Interviewer: The target is the calponin-homology domain of human alpha-actinin-3: KQQRKTFTAWCNSHLRKAGTQIENIEEDFRNGLKLMLLLEVISGERLPRPDKGKMRFHKIANVNKALDFIASKGVKLVSIGAEEIVDGNLKMTLGMIWTIILRFA

The starting minibinder is: HESPEEREERERELRILEEIFLAKLQEFIDYVRAVAADKERTGRVTEAEEKRIEELNIDVAEAWMELEDVGKPAIPLDELVRIAKKYLALL

Designer: All structures and binding changes here are computed, not measured.

Interviewer: Should I expect Met65Leu to leave binding intact, or change it?

Designer: Change it, slightly for the better, in the prediction. On binder helix 2, leucine lies against the target's Arg4, Phe7 and Leu94, just as methionine does. A less flexible side chain may suit that patch. This becomes the running best.

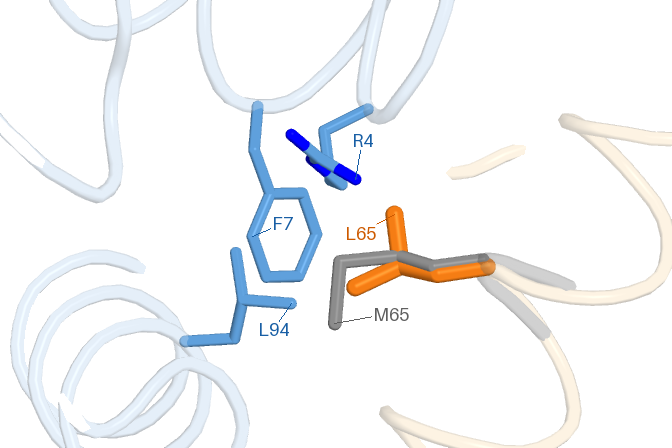
Met65Leu beside target Arg4, Phe7 and Leu94, with the old side chain gray, the new one orange and target residues blue. These views use one predicted model apiece and draw its polar contacts as dashes; the discussion ignores those that don't recur across predictions.

Interviewer: Can you tell me whether Glu40Ala+Lys85Gln damages the interface?

Designer: No, predicted binding holds. Position 40, on helix 1, has no lasting target contact either way. On helix 3, Gln85 hydrogen-bonds to the backbone of target Leu102, replacing lysine's packing there and its bond to target Ala105. Neither substitution is kept.

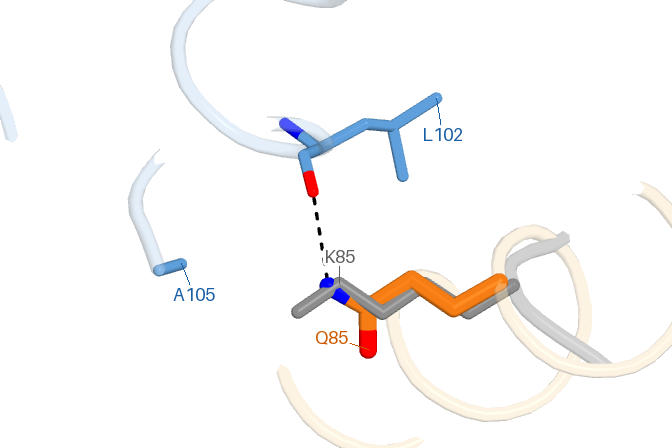
Lys85Gln with target Leu102 and Ala105.

Interviewer: Suppose someone swaps in Glu54Gln. Is that an upgrade?

Designer: No, more of a wash, as modelled. This helix 2 residue still hydrogen-bonds to the backbone of target Val78 and Ser79, adding Lys76 but losing some packing. The charge seems dispensable, and the running best stands.

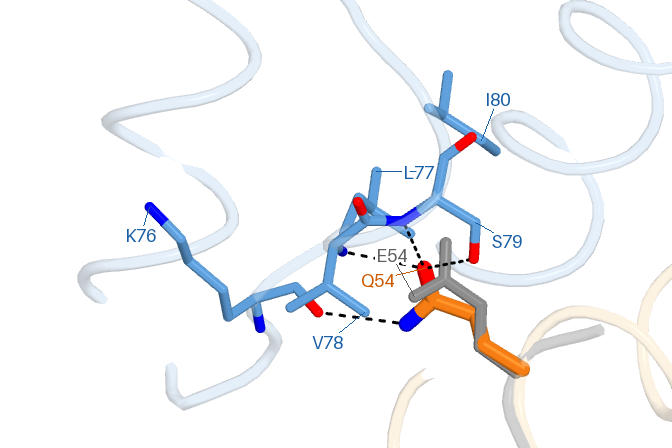
Glu54Gln with target residues Lys76 through Ile80.

Interviewer: Where does Ile53Thr land relative to the running best?

Designer: Slightly above it in predicted binding, so it carries forward. Neither side chain at this helix 2 position steadily touches the target, so the contacts don't explain the gain.

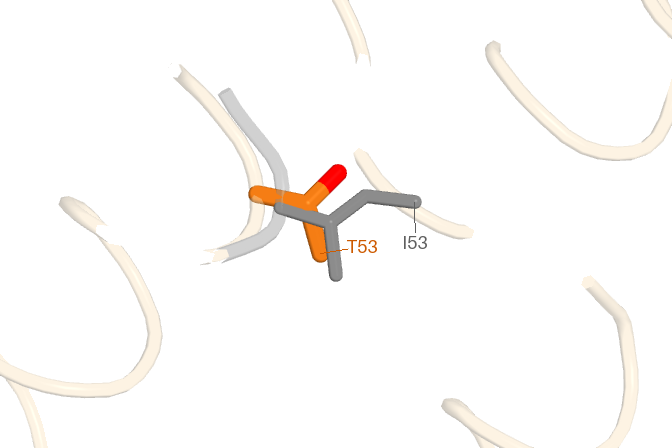
Ile53Thr, with no target residue near enough to draw.

Interviewer: Should I expect Lys85Gln alone to change binding?

Designer: Expect it to leave binding intact. Glutamine retains the hydrogen bond to target Leu102's backbone, but loses the packing there and the bond to Ala105. Elsewhere, binder Asn57's backbone gains a hydrogen bond to target Trp98. The running best is unchanged.

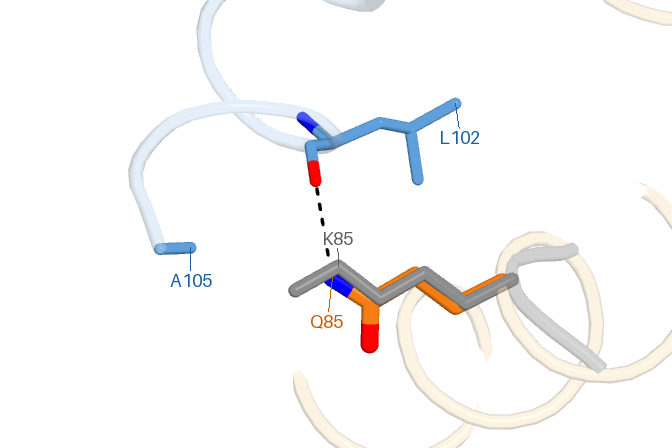
Lys85Gln beside target Leu102 and Ala105.

Interviewer: Does Glu54Met+Leu77Thr damage the interface?

Designer: Yes, predicted binding suffers, and the design is dropped. Met54 rests against target Leu77, Ile80 and Thr99, but glutamate's hydrogen bonds to Val78 and Ser79 vanish. The binder's own position 77, on helix 3, still touches target Thr6 with a smaller, more polar side chain. Either the lost bonds or the reduced hydrophobic bulk could be responsible.

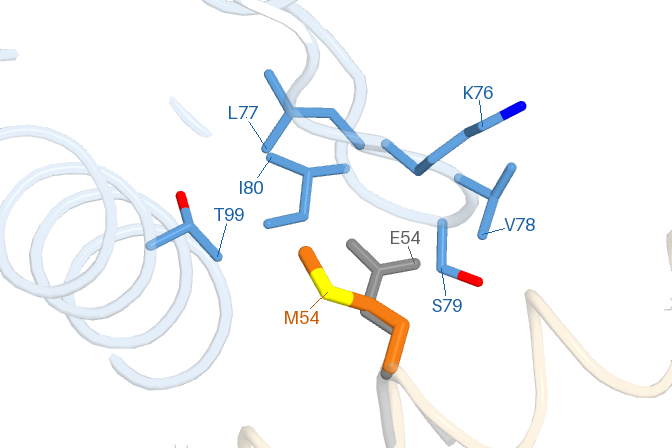
Glu54Met with target Lys76 through Ile80 and Thr99.

Interviewer: Suppose someone introduces Glu50Asp+Lys85Gln. Would that be an upgrade?

Designer: Yes, a slight predicted upgrade, and both carry forward. On helix 2, Glu50 only grazes target Val78, whereas Asp50 forms a salt bridge with target Lys76. Gln85 again keeps just its bond to target Leu102, while binder Asn57 and Leu77 gain contacts with target Trp98. Since Lys85Gln alone is neutral, I infer that Asp50 helps, by itself or in combination.

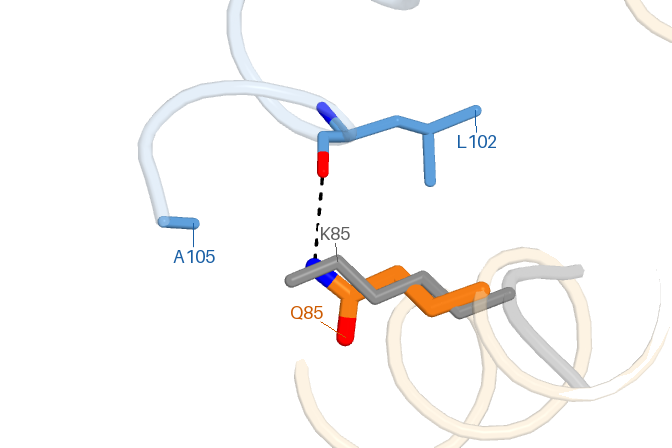
Lys85Gln near target Leu102 and Ala105.

Interviewer: Where does the binder's Leu77Phe variant land?

Designer: Slightly above the running best, by the computation, so it takes over. Leucine touches target Thr6 and Trp98; phenylalanine also reaches Phe7 and Ile101. The larger aromatic ring plausibly covers this mostly hydrophobic surface more fully. Binder Gln85 also picks up packing against target Leu102 and a bond to Ala105's backbone.

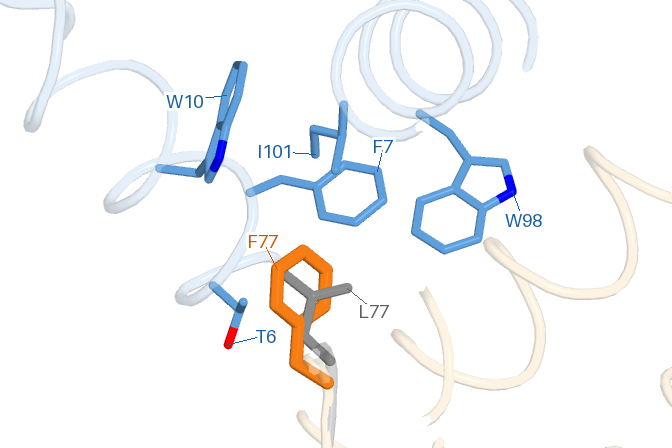
Leu77Phe among target Thr6, Phe7, Trp10, Trp98 and Ile101.

Interviewer: Should I expect Asp69Tyr to preserve binding, or alter it?

Designer: Preserve it, according to the model. On helix 2, aspartate touches target Gln3 and hydrogen-bonds to Arg4's backbone. Tyrosine instead lies along target Lys1, Gln2 and Gln3, its backbone bonding to Lys1. That looks like an even trade, and Asp69 stays.

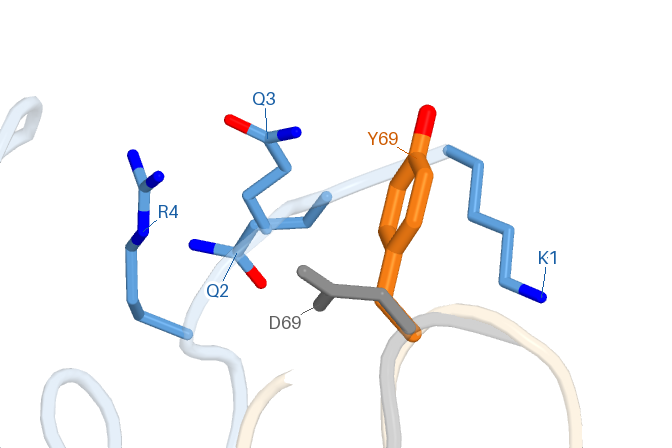
Asp69Tyr with target Lys1 through Arg4.

Interviewer: Can you tell me whether Ala61Gly harms the interface?

Designer: No, computed binding holds. Removing this helix 2 methyl group leaves only a glancing contact with target Trp98, suggesting that alanine's packing there contributes little. Glycine isn't adopted.

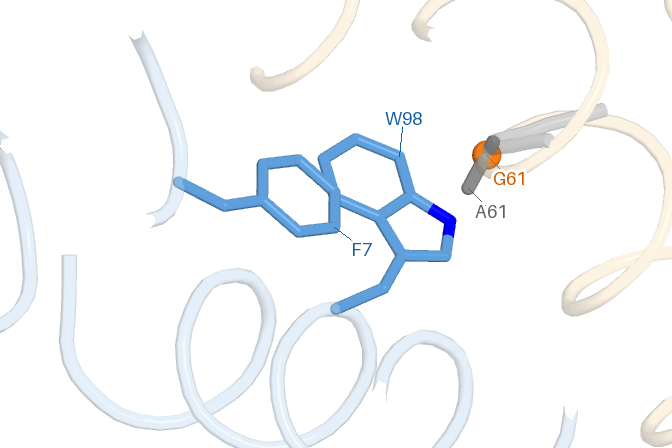
Ala61Gly beside target Phe7 and Trp98.

Interviewer: Suppose Asp50Glu+Asn57Gln goes in. Is that an upgrade?

Designer: No, a predicted wash, and neither is kept. Glu50 retains the salt bridge to target Lys76 here, so that pairing doesn't require aspartate. Also on helix 2, the longer Gln57 trades asparagine's side-chain hydrogen bond to target Trp98 for one to Thr99, and reaches Leu102.

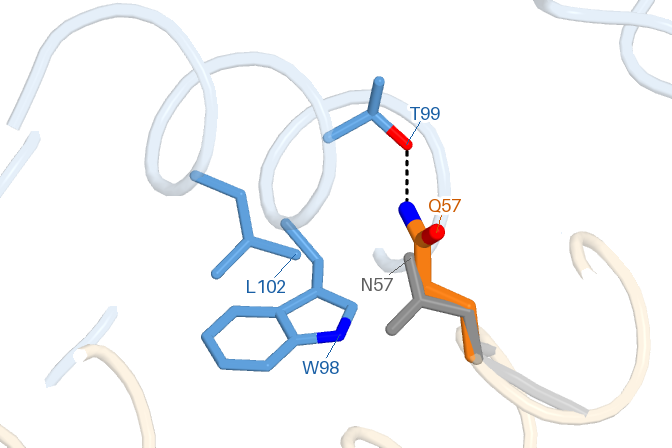
Asn57Gln with target Trp98, Thr99 and Leu102.

Interviewer: Where does Glu40Ala+Ala61Gly land relative to the running best?

Designer: On par, as modelled, so nothing carries forward. Position 40 still makes no consistent target contact, and Gly61 again gives up most of the packing against target Trp98.

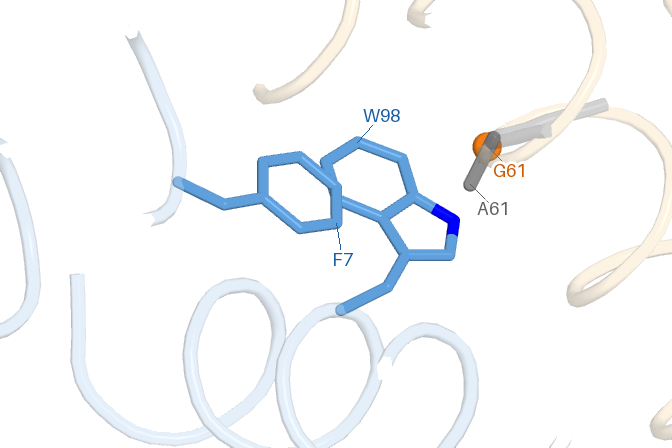
Ala61Gly with target Phe7 and Trp98.

Interviewer: Should I expect Ala61Ile to leave binding intact, or change it?

Designer: Leave it intact, the prediction says. Isoleucine reaches target Phe7 as well as Trp98, while binder Asn57 loses its backbone hydrogen bond to Trp98. The position appears tolerant of size, and alanine remains.

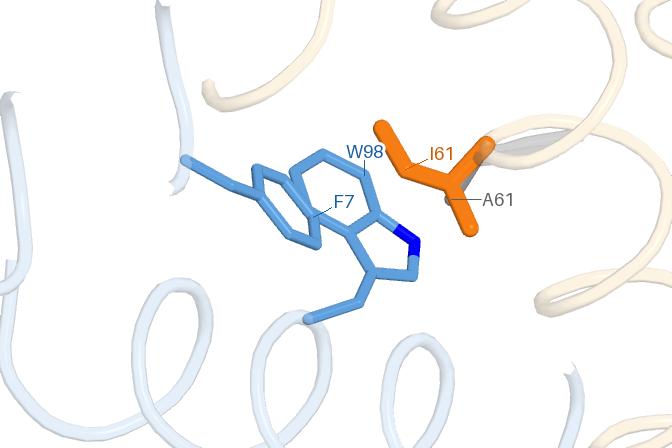
Ala61Ile beside target Phe7 and Trp98.

Interviewer: Does Glu62Gln damage the interface?

Designer: No, binding is predicted to hold. This helix 2 residue loses its salt bridge with target Lys91 but still leans against it. Binder Asp59 also pairs with that lysine, which may cushion the loss. The running best stands.

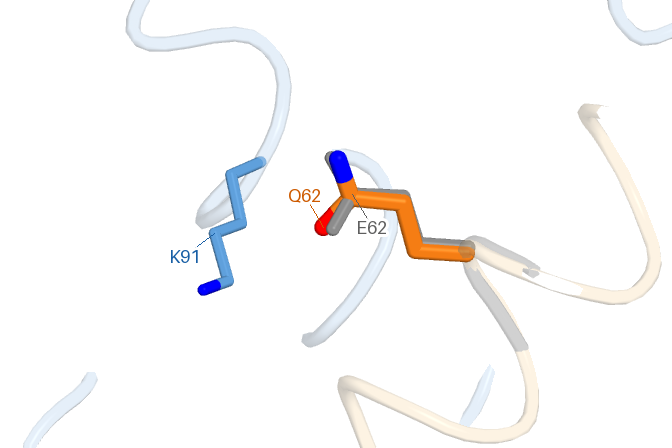
Glu62Gln with target Lys91.

Interviewer: Which design is best overall?

Designer: The one carrying Glu50Asp+Ile53Thr+Met65Leu+Leu77Phe+Lys85Gln. Each step is slight, but together they put predicted binding far above the start, with a confidently modelled interface.

Its sequence is: HESPEEREERERELRILEEIFLAKLQEFIDYVRAVAADKERTGRVTEAEDKRTEELNIDVAEAWLELEDVGKPAIPFDELVRIAQKYLALL

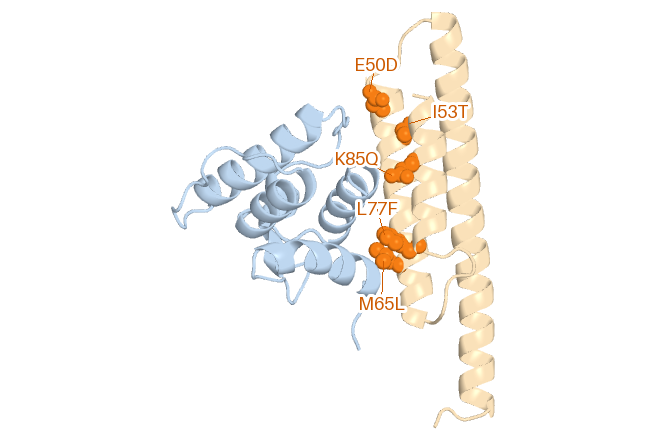
The whole final complex, target pale blue and binder pale orange, with side chains that differ from the start as orange spheres.

Interviewer: What does this target want from a binder?

Designer: The predictions favor hydrophobic coverage around target Phe7 and Trp98, with leucine at binder position 65 and phenylalanine at 77. Binder Ile58, Trp64, Leu80, Val81 and Ala84 supply further packing, and Glu68 hydrogen-bonds to target Thr6, though none of these is varied here.

Around that patch, they favor an acid at 50 for target Lys76, glutamate or glutamine at 54 for the backbone of target Val78 and Ser79, and probably an acid near target Lys91. Binder positions 61, 62, 69 and 85 tolerate the alternatives tried, and extra contacts alone don't ensure a better prediction. The combination to avoid is removing the hydrogen bonds at 54 while making 77 small and polar.